The site on organic hydroperoxide resistance protein poses a problem of mixed chemistry. Its two helical stretches and neighbouring loops interleave glutamate, lysine and other polar residues with a few hydrophobic ones, so a binder has to cover the greasy side chains while leaving the polar groups with partners or access to water. The binder here is a nanobody. All structures and effects on binding below are computed, and none is measured.

Target: MKPLYTAEVVAQGGRSGNVKSQDGNLNLQLSVPESMGGDGAAGTNPEQLFAAAYGPCFLGALESVAKKENIDLNNPRIIVKASFNEDGDEFAISAGLNVIDESVEDEVLIQLVKKTHQVCPYSKAIKGNIDVTLTANKLEVEA

Starting nanobody: EVQLVESGGGVVQPGGSLRLSCVASRIDIRHHSMAWYRQTPGNQRDWLATIMLLIEPVYADSVKGRFTVSRDNAKNTVYLQMNSLRPEDTALYYCRDASYDYWGQGTLVTVSS

Backbone model:
């Protein structure tokens, strides 16, 4: 593999700390959600950060796949749900990806999404390790 | 100006077959995903099938297994092979570029019992 870009991020203070990129573009406070025993303080968390990275990566791959088919997308959107789960005595994440583009027939979008999941770098990175559900939906889904 | 001309419609008995053609001009169908639709009076156009460039063709559930979309690049033509026709398949059939709003004039298919 040949690297084209490498991001560097320093994390400190665990799930109640912060993350900062070397170039200053990422500078976020973290906090533990109340559902996981936190105090509800303002901050993001590893699950939100995973979802926020996966979404744009998947959409970029989707647009590339659609372009190779010469199919125009119209404002494609993705809702990413990242869950922190107990798995026996261990913990694991799971993900749901809901792709929305009403300008594309459902069956066409389903096949574009299936192909996208095969080529998306984030999908490939987690292949065989976590449960990922995919949907293609013409209706908006409240998060 | 892109033109799409459908042909091959007609009257056929239930269980019969027809092959529709869509001849394109001023686009090279080698580089276009193409789709078939149908319409009955008073209703929206219903999507039937899309033939894509790299991904396998996709079909609406109502026609899956009975209809097959194909292309002949040398003739700049897309086909819809319709088998096991039913009275419910009676409609005006349209060809379309999957991404652009270019429609043909349609070709009428009548399946009479």

Residues are numbered sequentially along each chain, not by an antibody scheme. At the start, the nanobody's CDR1 and CDR3 meet the target between Glu69 and Asp72, CDR2 reaches both helices, and framework residues Tyr37 and Trp47 lie near target Glu105. Each variant is built on, and compared with, the working design, meaning the best so far.

## L54Y

L54Y is predicted to make the nanobody bind worse. Leu54 in CDR2 rests against target Lys68 and Glu69, and its backbone hydrogen-bonds to Glu69. The tyrosine variant has no reliable pose, perhaps because a ring disturbs this turn.

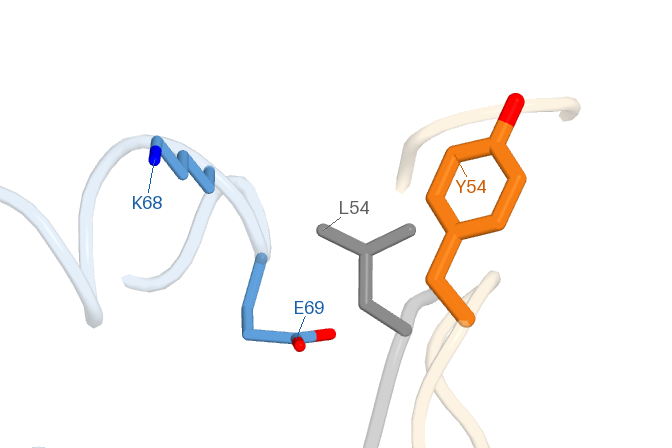
L54Y laid onto the working design's pose near Lys68 and Glu69, with the old side chain gray, the new one orange and target residues blue. In every panel, a dashed line is a polar contact in that particular model; only those that persist from model to model count as bonds in the text.

## S33G

The S33G variant is judged worse in predicted binding. Ser33 in CDR1 hydrogen-bonds to the backbone of target Glu69 and touches Ile71. Glycine has no side chain for either job and may loosen the loop; its complex is uncertain.

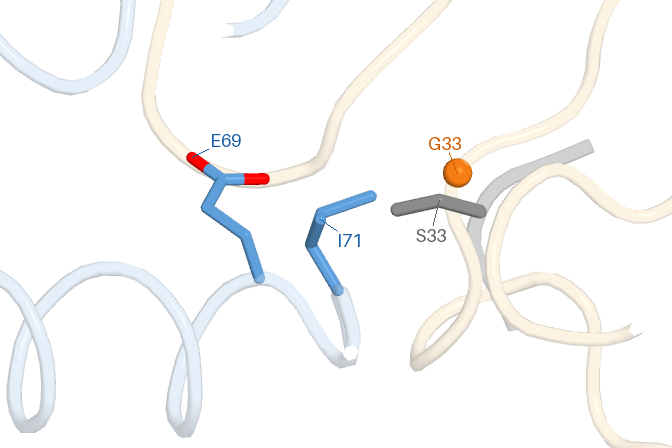
S33G beside target Glu69 and Ile71.

## L53Y

With L53Y, modelled binding gets worse. Leu53 in CDR2 lies against target Glu69 and hydrogen-bonds to it through its backbone. Tyrosine's bulk may upset that geometry, though no dependable pose is available to check.

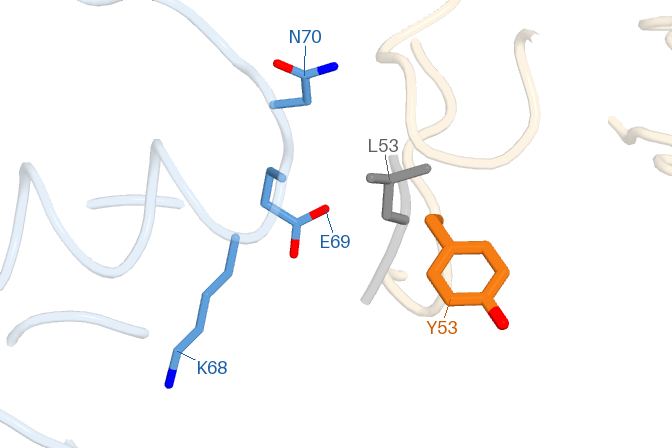
L53Y overlaid on the working design's pose, with target Lys68, Glu69 and Asn70.

## I55L

Per the model, I55L probably boosts affinity. Leucine keeps this CDR2 position's backbone hydrogen bond to target Glu69 and its packing against Glu69 and Lys115, and adds Gln111. Binder Met52 now touches Gln111 too, and the backbone of binder Glu56 hydrogen-bonds to it. Moving the branch one carbon outward seems to seat the loop better between the helices. The swap joins the working design.

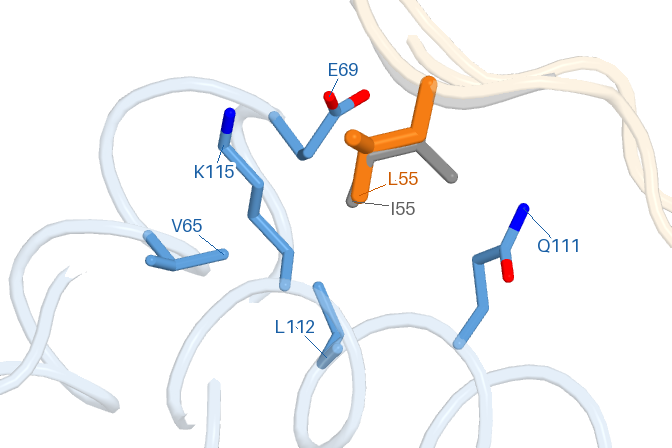
I55L among target Glu69, Gln111, Leu112 and Lys115.

## L54F and V58I

In the variant with L54F and V58I, predicted recognition of the target is far poorer. In the working design's CDR2, Leu54 makes a backbone hydrogen bond to target Glu69, while Val58 sits against Glu107, Val108 and Gln111. Both swaps add bulk, and the variant cannot be placed reliably. A ring at 54 has already fared poorly, but neither swap can be blamed alone.

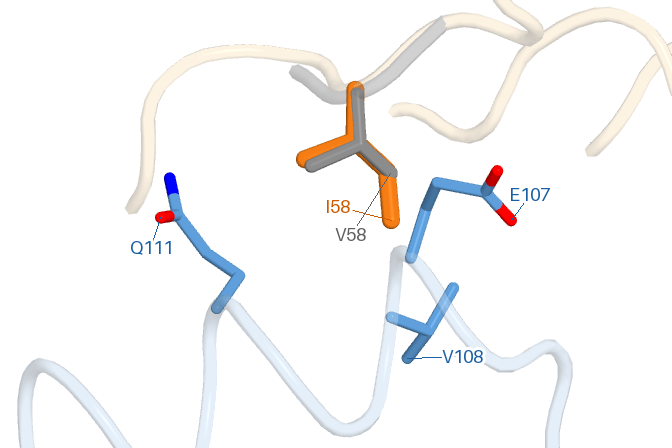
V58I laid onto the working design's pose, facing target Glu107, Val108 and Gln111.

## H31F

H31F makes predicted binding far worse. His31 in CDR1 hydrogen-bonds to target Asn70 through its backbone, which phenylalanine could in principle also do. The variant's pose is uncertain, and the contacts do not explain the loss.

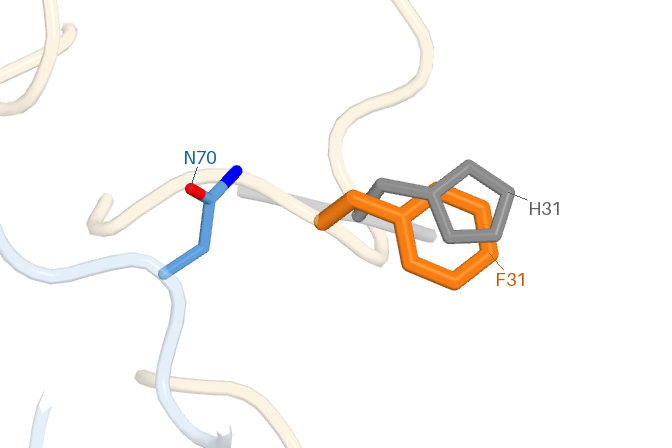
H31F overlaid on the working design's pose near target Asn70.

## L55F

Computed binding for L55F is judged far worse. Leu55 fits among target Glu69, Gln111 and Lys115, whereas phenylalanine gives no credible complex. A rigid ring may be too broad for this space.

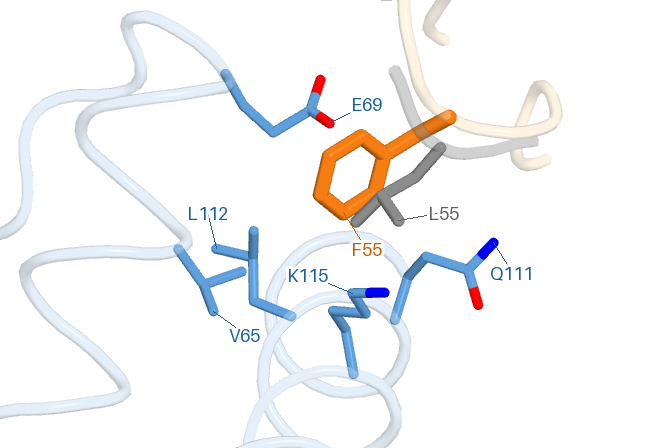
L55F laid onto the working design's pose among target Val65, Glu69, Gln111 and Lys115.

## S99Y

With S99Y, predicted binding gets worse. Ser99 in CDR3 hydrogen-bonds to the target backbone at Asn70 and Asp72. Tyrosine yields no trustworthy pose; its hydroxyl, at the far end of a stiff ring, probably cannot serve the same loop.

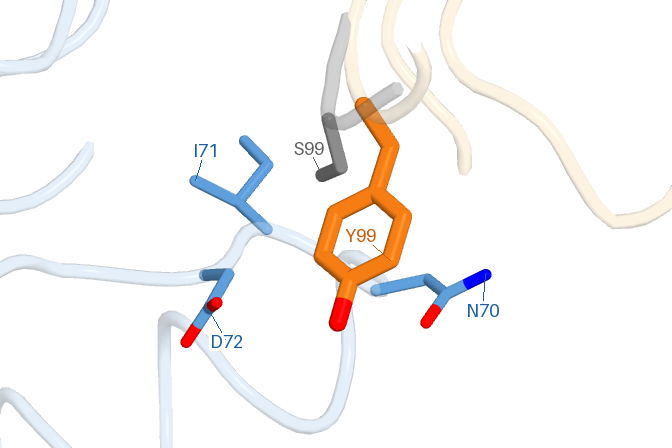
S99Y beside target Asn70, Ile71 and Asp72.

## L55R

Per the model, L55R probably lowers affinity sharply. Target Glu69 might seem a good partner for arginine, but Leu55 also lies against Gln111 and the positive Lys115. No convincing pose emerges, and both length and charge may count against the swap.

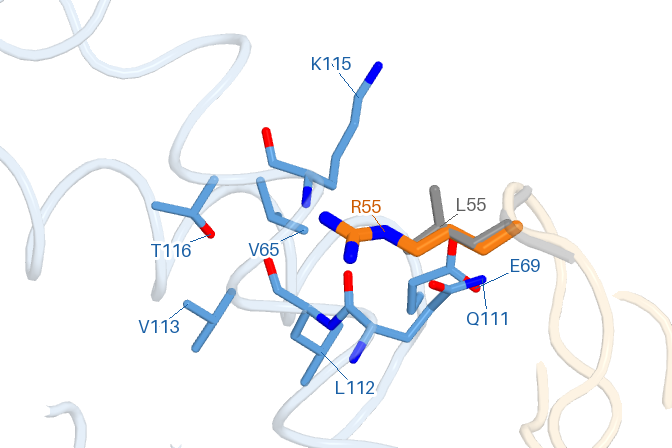
L55R overlaid on the working design's pose among target Glu69, Gln111, Leu112 and Lys115.

## M52D

In the M52D variant, modelled recognition is far poorer. Met52 in CDR2 nestles against target Glu69, Gln111 and Leu112. Aspartate, which gives no reliable pose, would replace that nonpolar packing with a negative charge near Glu69, a likely reason for the loss.

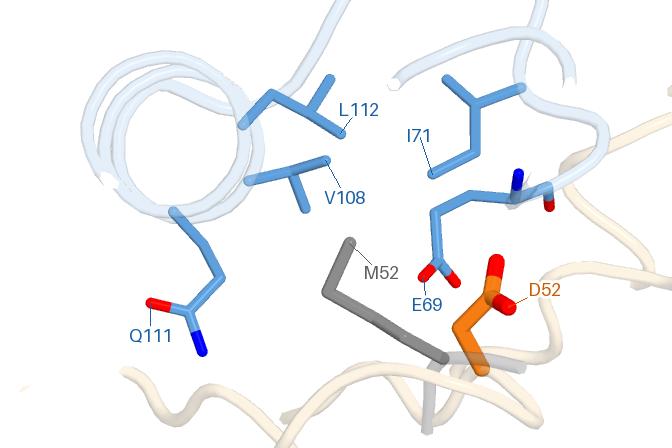
M52D laid onto the working design's pose among target Glu69, Ile71, Val108, Gln111 and Leu112.

## S33G and L53I

Together, S33G and L53I are predicted to make the nanobody bind far worse. Ser33 and Leu53 both hydrogen-bond to target Glu69, and the variant's placement is uncertain. S33G was unfavorable alone in the starting design. Isoleucine's branching near the backbone may add strain, but its share is not isolated.

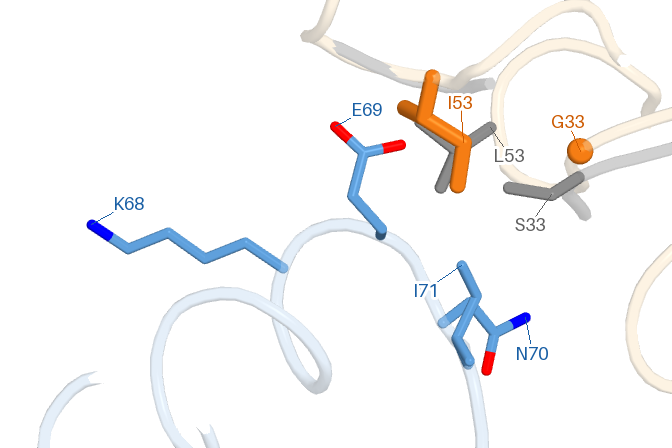
S33G and L53I near target Lys68, Glu69, Asn70 and Ile71.

## H32Q and M52F

The variant with H32Q and M52F is judged better in predicted binding. In CDR1, His32 only grazes target Asn70, whereas Gln32 hydrogen-bonds to it. Phe52 keeps methionine's contacts with target Glu69 and Gln111 and trades Leu112 for Ile71 and Val108, spanning hydrophobic residues from both segments. Binder Leu54 regains packing on Glu69, while binder Ser99 loses its bond to the Asp72 backbone. Either swap could account for the gain, and both are carried forward.

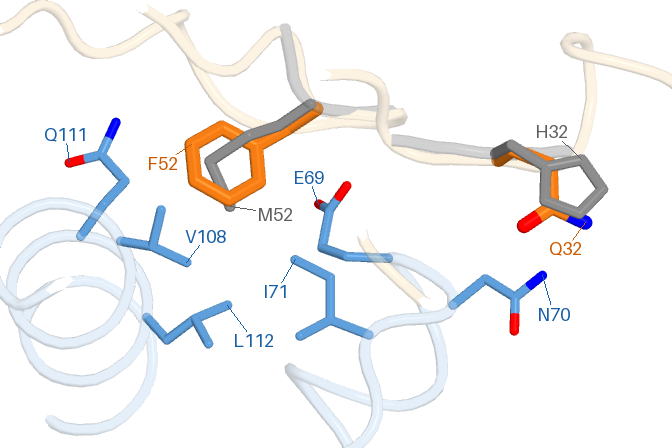
H32Q and M52F with target Glu69, Asn70, Ile71, Val108 and Gln111.

## S99K

With S99K, modelled binding gets better. Ser99 touches target Asn70 and hydrogen-bonds to its backbone; Lys99 also hydrogen-bonds to Asn70 and lies against Asp72. A flexible, positive side chain plausibly suits this acidic loop better than tyrosine does, although no salt bridge appears in this pose. The swap is kept.

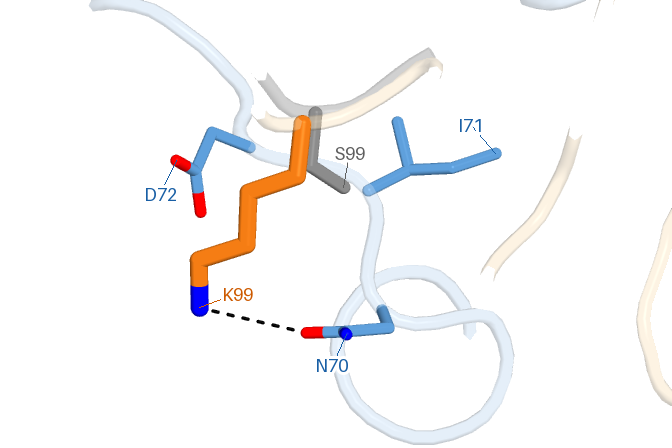
S99K beside target Asn70, Ile71 and Asp72.

## A98L

Per the model, A98L probably boosts affinity. Ala98 in CDR3 scarcely reaches target Ile71, while leucine packs against it. Binder Lys99 exchanges its hydrogen bond to target Asn70 for packing and forms a salt bridge with Asp72. The gain may come from both the hydrophobic cover and the charge pair. Leu98 enters the working design.

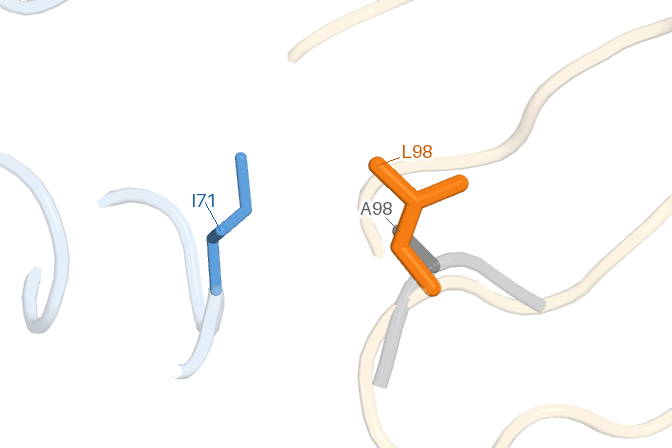
A98L next to target Ile71.

## V58A

In the V58A variant, predicted recognition is far poorer. Alanine keeps valine's contact with target Gln111 but loses Glu107 and Val108. Hydrogen bonds from binder Gln32, Tyr37 and Glu56 to target Asn70, Glu105 and Gln111, respectively, also disappear, although binder Ser33 gains one to Glu69. Such scattered losses suggest that valine helps set the angle of the whole nanobody.

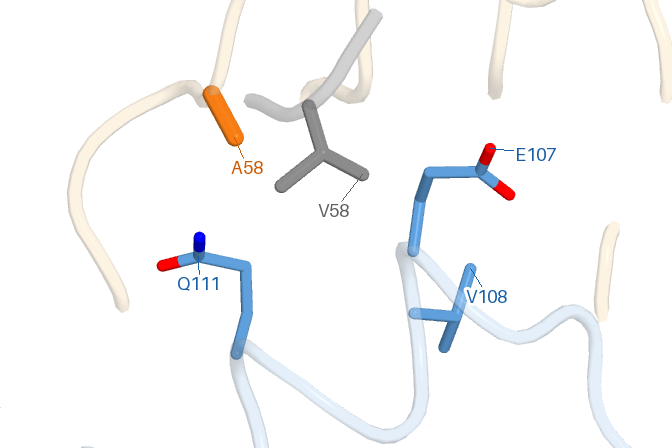
V58A facing target Glu107, Val108 and Gln111.

## L55Y

L55Y is predicted to make the nanobody bind far worse. Leu55's packing against target Glu69, Gln111 and Lys115 gives way to an uncertain pose. As with phenylalanine and arginine, the side chain is probably too large.

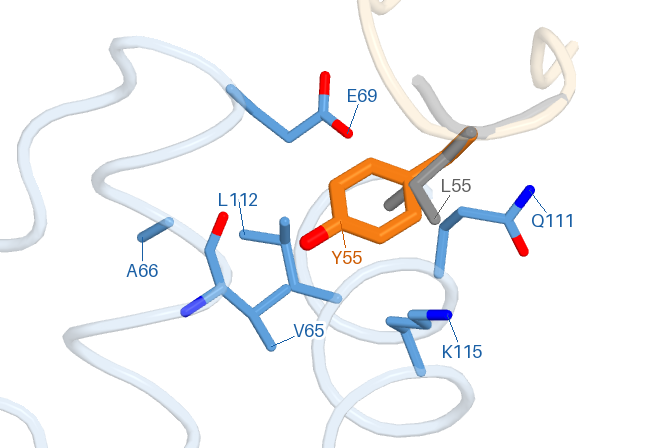
L55Y overlaid on the working design's pose among target Val65, Glu69, Gln111 and Lys115.

## The resulting design

The best design overall carries H32Q, M52F, I55L, A98L and S99K. Its interface is modelled with confidence, and its predicted binding is far better than that of the starting nanobody.

Final nanobody: EVQLVESGGGVVQPGGSLRLSCVASRIDIRHQSMAWYRQTPGNQRDWLATIFLLLEPVYADSVKGRFTVSRDNAKNTVYLQMNSLRPEDTALYYCRDLKYDYWGQGTLVTVSS

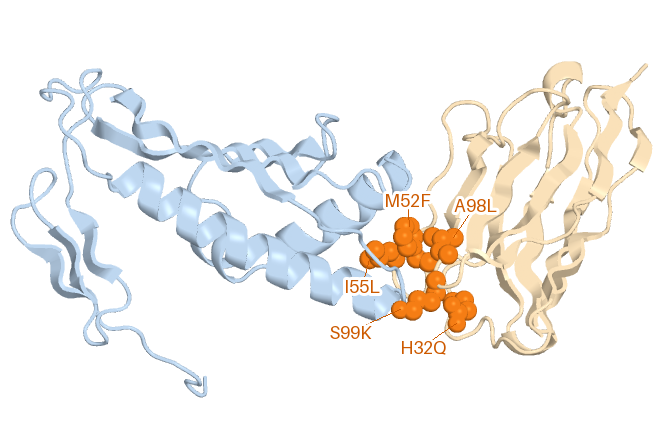
The final complex, with the target pale blue, the binder pale orange and side chains that differ from the start as orange spheres.

## What this target wants

The predictions favor a binder that surrounds target Glu69 with backbone hydrogen bonds from positions 53 to 55, supported by Ser33. Leucine is preferred at all three, and at 55 it beats even its isomer. Nonpolar side chains should cover target Ile71 and Val108: Phe52 reaches both, Leu98 covers the first, and Val58 the second, alongside Thr50.

At the polar rim, the predictions favor lysine at 99 beside target Asp72 and histidine retained at 31. Gln32 supplies a hydrogen bond to target Asn70, though it and Phe52 are supported only as a pair. Framework Tyr37 and Trp47 stay against target Glu105 throughout the best design's framework contact.

The swaps to avoid, by these calculations, are aromatic rings at 53 to 55, arginine at 55, aspartate at 52, phenylalanine at 31, tyrosine at 99, and trimming Ser33 or Val58.